# Mutating an antibody Fv against a thioredoxin-like fold protein

The target was a bacterial thioredoxin-like fold domain-containing protein.

Target sequence: MPRPVQVAVVENPGCHFCDDAQAVLAGLVSEGHTIEVTSLDARAADGQALMREHRAAMTPLVLVDGSFFSQGRLPRRKLLRLLGA

Starting Fv, with heavy (H:) and light (L:) chains each numbered sequentially: VH: EVQLVESGGGLVQPGGSLRLSCAASGFTFSDYDMNWVRQAPGKGLEWVSWIKKSGSFPYYADSVKGRFTISRDNAKNSLSLQMNSLRDEDTAVYYCAREGYGVPEEPKEVWGQGTTVTVSS VL: DIQMTQSPSSVSASVGDRVTITCRASQGINNQLAWYQQKPGKAPKFLIYAASRLGSGVPSRFSGSGSGTDFTLTISSLQPEDFATYYCLQDFDDPLTFGGGTKVEIK

Predicted structure:
Amino acid sequence: MPRPVQVAVVENPGCHFCDDAQAVLAGLVSEGHTIEVTSLDARAADGQALMREHRAAMTPLVLVDGSFFSQGRLPRRKLLRLLGA
Amino acid sequence: EVQLVESGGGLVQPGGSLRLSCAASGFTFSDYDMNWVRQAPGKGLEWVSWIKKSGSFPYYADSVKGRFTISRDNAKNSLSLQMNSLRDEDTAVYYCAREGYGVPEEPKEVWGQGTTVTVSS
Amino acid sequence: DIQMTQSPSSVSASVGDRVTITCRASQGINNQLAWYQQKPGKAPKFLIYAASRLGSGVPSRFSGSGSGTDFTLTISSLQPEDFATYYCLQDFDDPLTFGGGTKVEIK
């Protein structure tokens, strides 16, 4: 079995794009993609550090295997292209 | 010398079936996701279907869902589109296209020359 | 589905003219937009990705701009080989959708 792709989501409460991103990720998991999702609060120390490190101006900040993937709306098709066989 | 060559187009009556093939050469076929895109006479481009490089996770435009099946054989370097229950609006030139890698500095798509499907009573 | 509205549908221009083509998405697509050129009887040719990045071998007279919903392709000085139909494509979400095309014709 391939190792799960690690997806970190740095998010705020009440964030529409954050809710949408979680829904996209949950949908991909239900379709059979091997993804492990970790959520971090953008207002907590760890989340703030990631937002600064990646120069993110908006939530959600999405990292894939530790690398910047997107901020704001999560581009579903770009993520699908990244996920392996 | 990267090439994609489509075949299998022709004239068919409504309700009929055709199977399109796309032969790939000059690159490692199994490294690339693949697409079918069509263009009706005098009209714009319409994406039809996509399949991941492994052959998993096919996806379809709503207009063809349930009637068309995309598949690939990585051992034979071929992509296929099975088209069933054909309609007049399926008349088009069908292109296969290699999707770019998603690496911004170098992604370059490759398109075939197309094969023509005519659905006519 | 994300609808891509492209304008104008055609433009008559002379060699040397500046040509501007616009594309509008029905919802935000970040910078996930590509531009293609198509000549009669030929497959489309990839020009621009990520809204503004030129593909390899694409002349510098082509440029793209925009993010979110509003995007522009500009040809700074039209050449004879640029008479063609141009399409935008969003690859933000499925299904992939193209704009309706803009035909650039000789005036």
């Amino acid at each position: 079995m391939p190792r799960p792709v690690q997806v970190a989501v740095v998010e705020n409460p009440g964030c529409h794009f954050c809710d949408d991103a979680q829904a996209v990720l949950a949908g991909l998991v239900s379709e059979g993609h091997t993804i492990e999702v970790t959520s971090l609060d953008a207002r907590a120390a760890d989340g703030q550090a990631l937002m600064r490190e990646h120069r993110a101006a908006m939530t959600p900040l999405v990292l894939v295997d530790g690398s910047f993937f997107s901020q704001g709306r999560l581009p579903r098709r770009k993520l699908l292209r990244l996920l392996g066989a | 010398e990267v090439q994609l060559v489509e075949s299998g187009g022709g004239l068919v009556q409504p309700g009929g079936s055709l199977r399109l093939s796309c032969a790939a050469s000059g690159f490692t076929f199994s490294d690339y996701d693949m697409n079918w895109v069509r263009q009706a006479p005098g009209k714009g481009l319409e994406w039809v279907s996509w399949i991941k490089k492994s052959g998993s996770f096919p996806y379809y435009a709503d207009s063809v869902k349930g009637r068309f099946t995309i598949s690939r054989d990585n051992a034979k370097n071929s992509l296929s589109l099975q088209m069933n229950s054909l309609r007049d609006e399926d008349t088009a030139v069908y292109y296969c296209a290699r999707e770019g890698y998603g690496v911004p500095e170098e992604p370059k798509e490759v398109w075939g020359q197309g094969t023509t499907v005519t659905v006519s009573s | 589905d994300i609808q891509m509205t492209q304008s104008p549908s055609s433009v008559s221009a002379s060699v040397g003219d500046r040509v501007t083509i616009t594309c509008r998405a029905s919802q935000g697509i970040n910078n996930q937009l590509a531009w293609y050129q198509q000549k009669p009887g030929k497959a489309p040719k990839f020009l621009i990705y990520a809204a503004s990045r030129l593909g390899s071998g694409v002349p510098s007279r082509f440029s793209g701009s925009g993010s979110g919903t509003d995007f522009t392709l500009t040809i700074s000085s039209l050449q004879p080989e640029d008479f063609a139909t141009y399409y935008c494509l969003q690859d933000f979400d499925d299904p992939l959708t193209f704009g309706g095309g803009t035909k650039v014709e000789i005036k």

All structures and binding outcomes here were computed, and nothing was measured.

## 1. Mutant L:L96F

L:L96F was predicted to underperform the baseline, here the starting Fv, by a wide margin. The CDR-L3 leucine had rested against target R77, whereas the mutant could not be placed reliably on the target. The larger, rigid ring may have crowded the arginine. Leucine stayed.

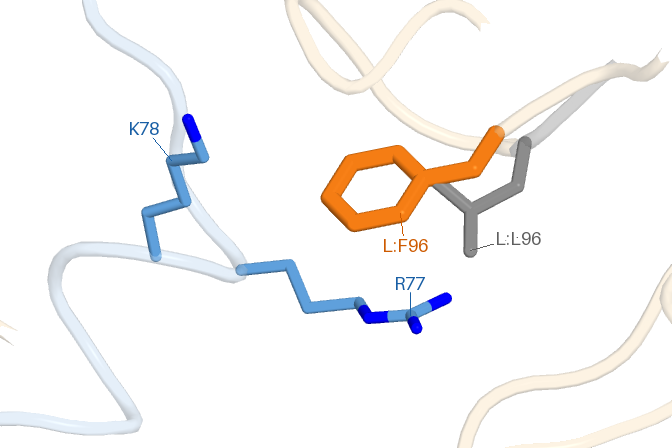
L:L96F near target R77 and K78, with the old binder overlaid on the new pose, the old side chain gray, the new one orange and target residues blue. Dashes in these pictures mark polar contacts in a single prediction; only those that persist from model to model count as bonds in the text.

## 2. Mutant L:N30Q

Against the baseline, L:N30Q was predicted to give a much poorer binder. The CDR-L1 asparagine had hydrogen-bonded to the backbone of target R73, and with glutamine no convincing complex emerged. Both carry an amide, so the extra methylene probably put it at the wrong distance. The mutation was dropped.

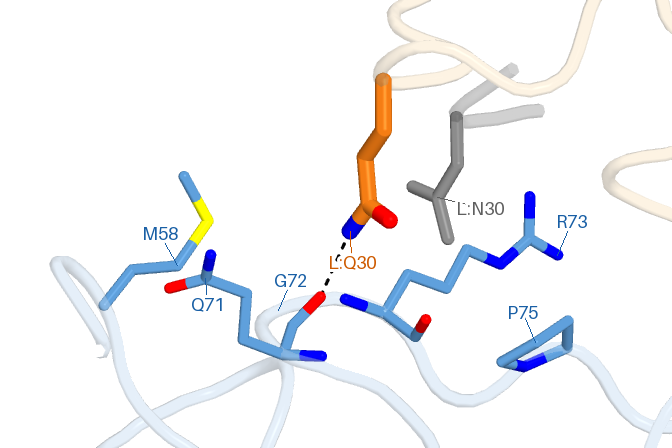
L:N30Q with target M58, Q71, G72, R73 and P75.

## 3. Mutant H:F57K

After H:F57K, the Fv was expected to hold the target about as tightly as the baseline did. The CDR-H2 phenylalanine had lain against target H33, while lysine only grazed target R81 and G84 in a different binding orientation. Because the pose changed, the tie did not show that lysine could do the ring's job. The baseline was unchanged.

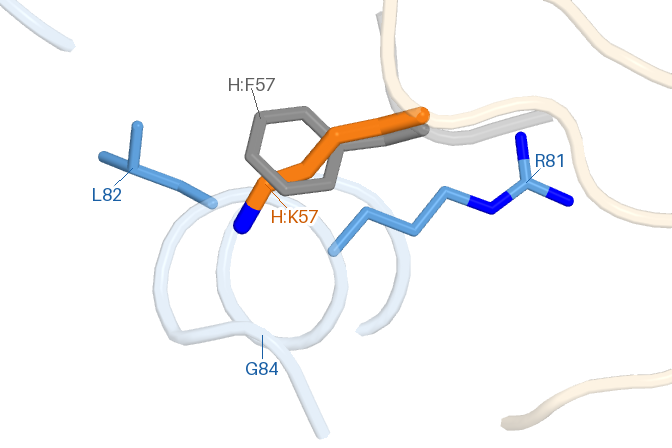
H:F57K with target R81, L82 and G84, the old binder overlaid on the new pose.

## 4. Mutant L:G28Q

Bearing L:G28Q, the Fv bound with essentially unchanged predicted strength. This CDR-L1 position went from brushing target R73 to hydrogen-bonding it through the binder's backbone, and L:Q27 settled against the same arginine. The added contacts brought no clear benefit, and glycine was retained.

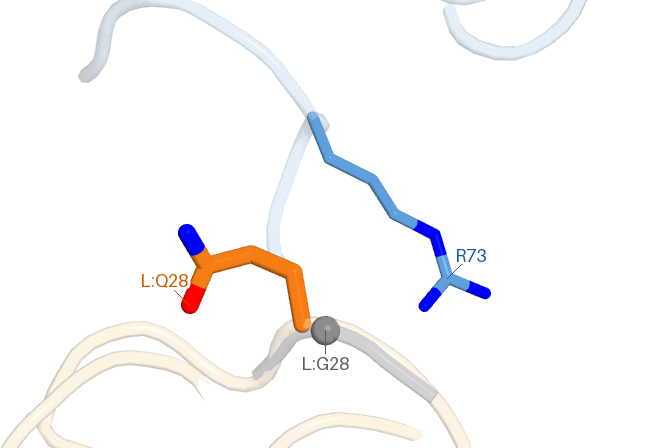
L:G28Q beside target R73.

## 5. Mutant H:F57T

H:F57T performed much like the baseline in the predictions. The ring's contact with target H33 disappeared, threonine found no lasting partner, and the Fv again sat differently on the target. As with lysine, the rearrangement may have offset the loss. The mutation was not kept.

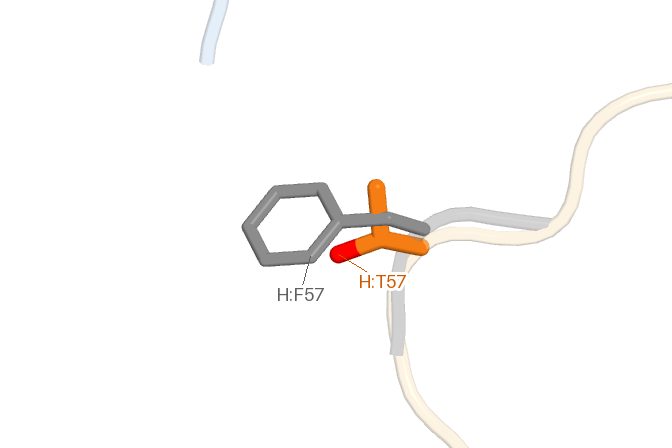
H:F57T with the old binder overlaid on the new pose and no target residue near enough to draw.

## 6. Mutant H:W50K

Compared with the baseline, H:W50K was predicted to leave a far poorer binder. The CDR-H2 tryptophan had pressed against target R77, and the mutant had no dependable binding mode. An indole offers arginine a broad, electron-rich surface. Lysine removed that surface and probably added charge repulsion, so tryptophan stayed.

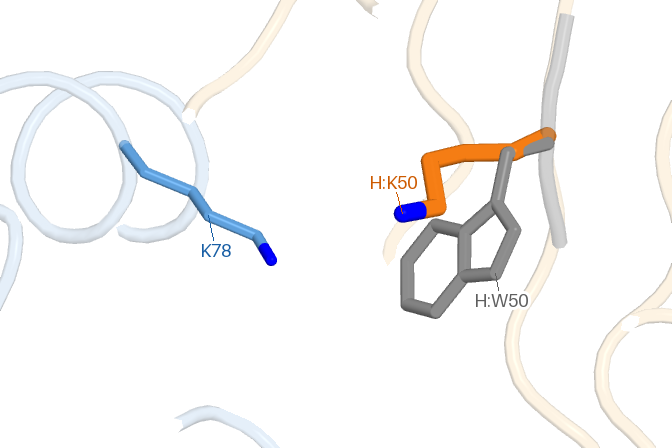
H:W50K with target K78, the old binder overlaid on the new pose.

## 7. Mutant L:D94I

After L:D94I, the modelled Fv held the target far more tightly than the baseline did. The CDR-L3 aspartate had formed salt bridges with target R76 and R77, whereas isoleucine used its backbone to hydrogen-bond to R76. Meanwhile, L:D91 gained a salt bridge to target R77, and L:D93 gained one to target R76.

One reading is that the loop had been overcrowded with negative charge, and removing one carboxylate let its neighbours pair more favorably. This mutant became the baseline.

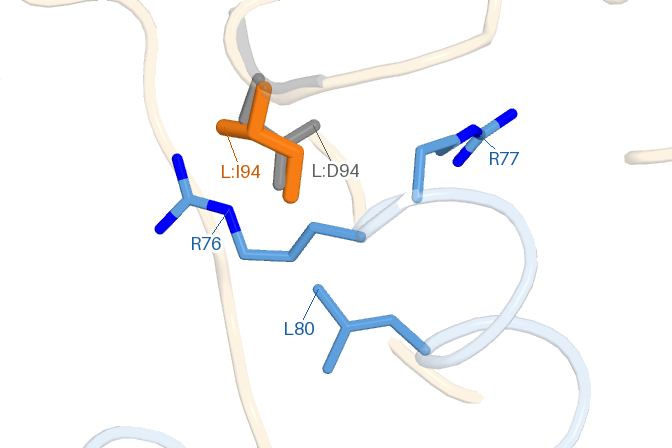
L:D94I with target R76, R77 and L80.

## 8. Mutant H:F57N

With H:F57N, the Fv was predicted to bind much less strongly than the new baseline. Phenylalanine had covered target G32 and H33, and asparagine yielded no trustworthy pose. Losing the ring cannot be the whole explanation, since lysine and threonine had been tolerated. Those were tested before L:D94I, so either the background or asparagine itself could have mattered. Phenylalanine remained.

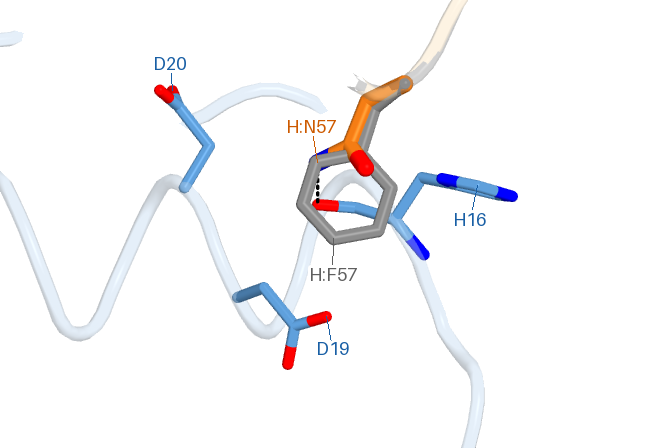
H:F57N with target H16, D19 and D20, the old binder overlaid on the new pose.

## 9. Mutant L:Q27D

L:Q27D underperformed the baseline in predicted binding. The CDR-L1 glutamine had leaned on target R73 and hydrogen-bonded to it. Aspartate stayed in contact and replaced the hydrogen bond with a salt bridge, so the contacts alone did not explain the decline. Possibly the ion pair failed to repay the cost of shedding water. Glutamine was kept.

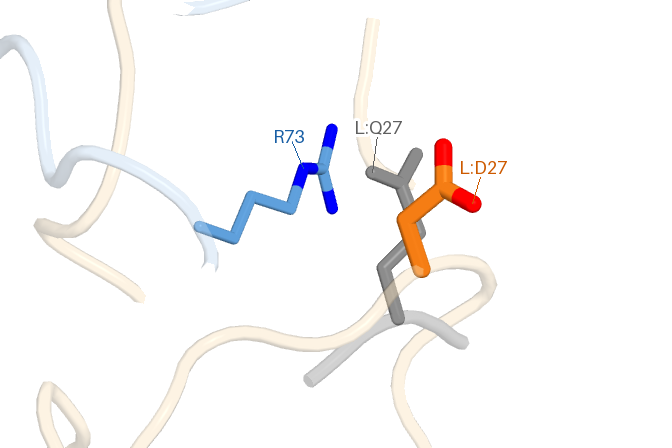
L:Q27D beside target R73.

## 10. Mutant H:W50I

Against the baseline, H:W50I was expected to make a far weaker binder. Tryptophan by then spanned target R77, L80 and R81, and with isoleucine the placement of the Fv became uncertain. Together with the lysine result, this suggested that the site needed a large aromatic face, beyond simple hydrophobicity. The mutation was discarded.

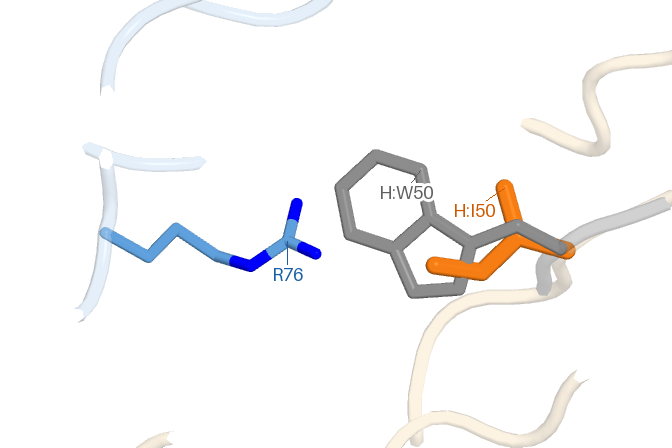
H:W50I with target R76, the old binder overlaid on the new pose.

## 11. Mutant H:E99D

After H:E99D, the Fv was predicted to grip the target more tightly than the baseline did. In that baseline, the CDR-H3 glutamate had formed a salt bridge only with target R77, while aspartate paired with both R77 and R81. In CDR-H2, H:S54 also gained hydrogen bonds to the backbone of target A85. The shorter side chain plausibly held its charge in a better spot between the arginines. H:E99D was carried forward alongside L:D94I.

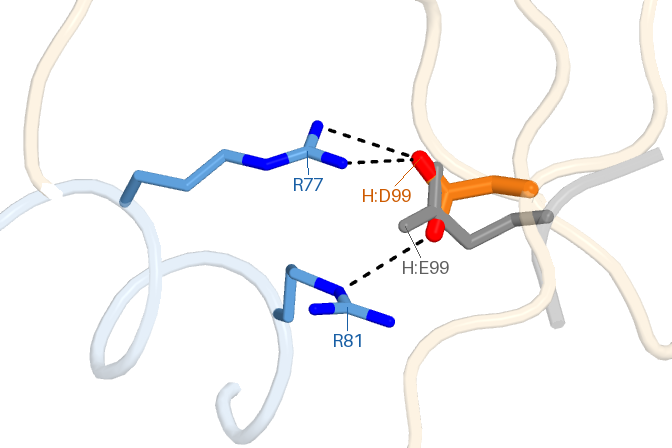
H:E99D with target R77 and R81.

## 12. Mutant L:F92V

Carrying L:F92V, the Fv had much lower predicted binding strength. The CDR-L3 phenylalanine had lain across target R73, L74 and P75, with main-chain hydrogen bonds to R76 and R77. Valine kept only the P75 contact and the R77 bond. L:Q27 also lost its packing against target R73, although L:D93 gained a salt bridge there. Valine was probably too small to cover this target loop, and it was not adopted.

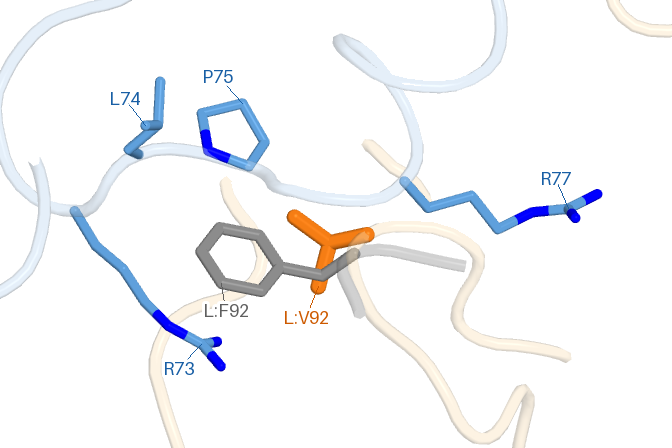
L:F92V with target R73, L74, P75 and R77.

## 13. Mutant H:E106I

H:E106I was computed to perform about as well as the baseline. Neither glutamate nor isoleucine at this CDR-H3 position touched the target consistently, which likely explains why removing a charge mattered so little. The baseline stood.

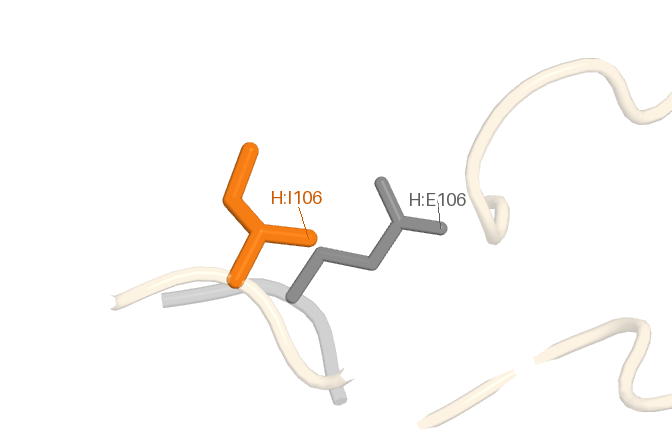
H:E106I, with no target residue near enough to draw.

## 14. Mutant H:K108F

Relative to the baseline, H:K108F was predicted to give a better binder. The CDR-H3 lysine had made no persistent target contact, and phenylalanine only skimmed target R77. Elsewhere, H:D99 gained close contact with target R81 and H:P104 with target K78, while L:D91 lost a salt bridge to target R81.

The benefit therefore seemed indirect, perhaps from reshaping CDR-H3 or removing a positive charge near a basic surface. The mutation joined the baseline.

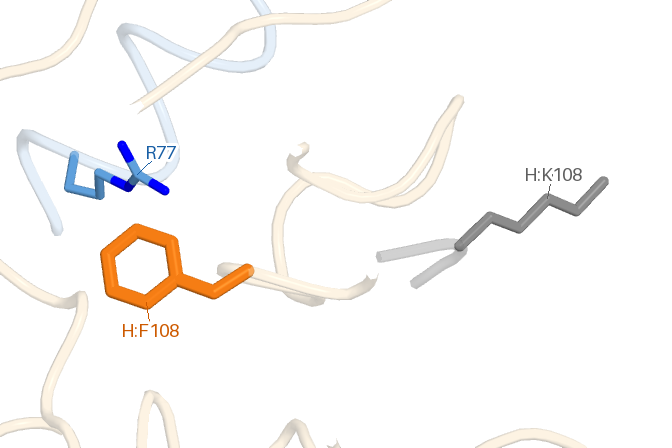
H:K108F with target R77, the old binder overlaid on the new pose.

## 15. Mutant H:E106I in the H:K108F background

After H:E106I in this background, the predicted hold on the target was about as tight as the baseline's. Glutamate had made glancing contact with target R81, and isoleucine hydrogen-bonded to it through the binder's backbone. Such a bond needs no particular side chain, consistent with a tolerant position. Glutamate stayed.

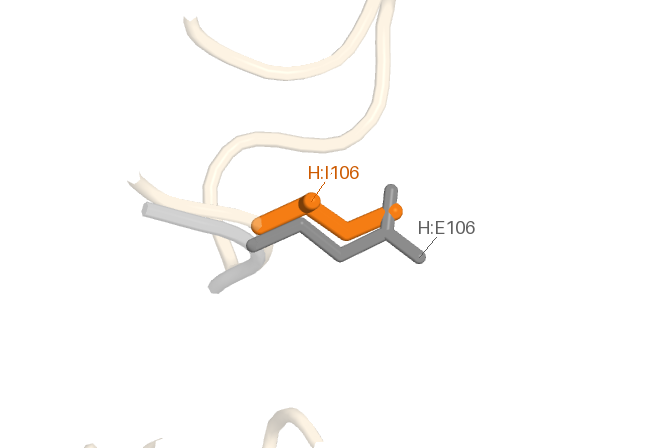
H:E106I, with no target residue close enough to show.

## 16. Mutant L:F92Y

Bearing L:F92Y, the Fv was predicted to bind far less strongly than the baseline. Tyrosine still touched target R73 and P75 and added a hydrogen bond to the R73 backbone, but lost phenylalanine's contact with target L74 and main-chain bond to R76. L:D93 gained a salt bridge to target R73, while L:G28 lost its bond to that residue, and both H:P104 and L:Q32 came away from target K78.

Accommodating the hydroxyl may have shifted the wider interface. The mutation was dropped.

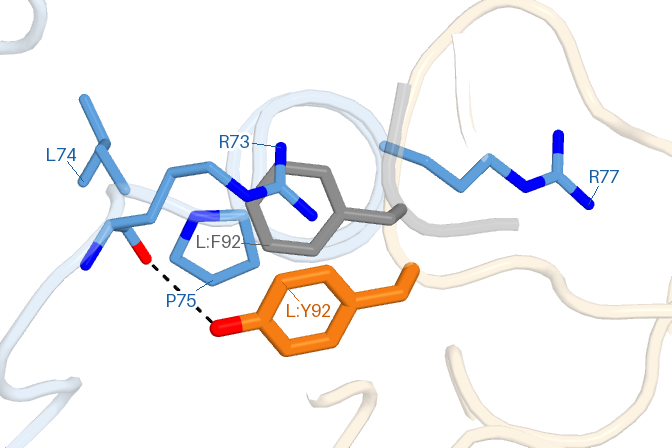
L:F92Y with target R73, L74, P75 and R77.

## What this target wants from a binder

The best design combined L:D94I, H:E99D and H:K108F, and was predicted to bind far better than the starting Fv.

Final sequence: VH: EVQLVESGGGLVQPGGSLRLSCAASGFTFSDYDMNWVRQAPGKGLEWVSWIKKSGSFPYYADSVKGRFTISRDNAKNSLSLQMNSLRDEDTAVYYCARDGYGVPEEPFEVWGQGTTVTVSS VL: DIQMTQSPSSVSASVGDRVTITCRASQGINNQLAWYQQKPGKAPKFLIYAASRLGSGVPSRFSGSGSGTDFTLTISSLQPEDFATYYCLQDFDIPLTFGGGTKVEIK

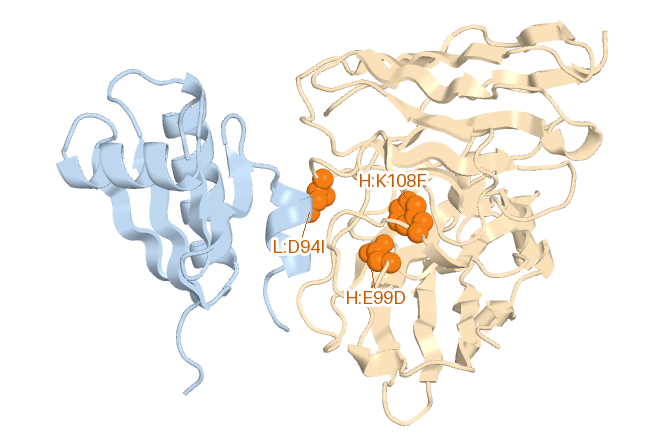
The final complex, with the target pale blue, the binder pale orange, and the side chains of L:D94I, H:E99D and H:K108F as orange spheres.

The predictions favored closely fitted side chains around the basic target stretch from R73 to R81. These included phenylalanine at L:92 across the loop, tryptophan at H:50 and leucine at L:96 against the helix, and a short amide at L:30 reaching the target backbone. Every replacement tried at these positions was heavily penalized, even conservative ones. Phenylalanine was also the safest choice at H:57, although its apparent importance varied between mutants.

Despite the target's positive patch, the predictions rewarded acids only in particular places. They preferred aspartate at H:99, paired with target R77 and R81, but isoleucine at L:94 and glutamine at L:27. Phenylalanine was favored over lysine at H:108, while H:106 accepted either glutamate or isoleucine. The models argued against resizing the fitted residues, adding a hydroxyl at L:92, or placing an acid beside every arginine on the assumption that a salt bridge must help.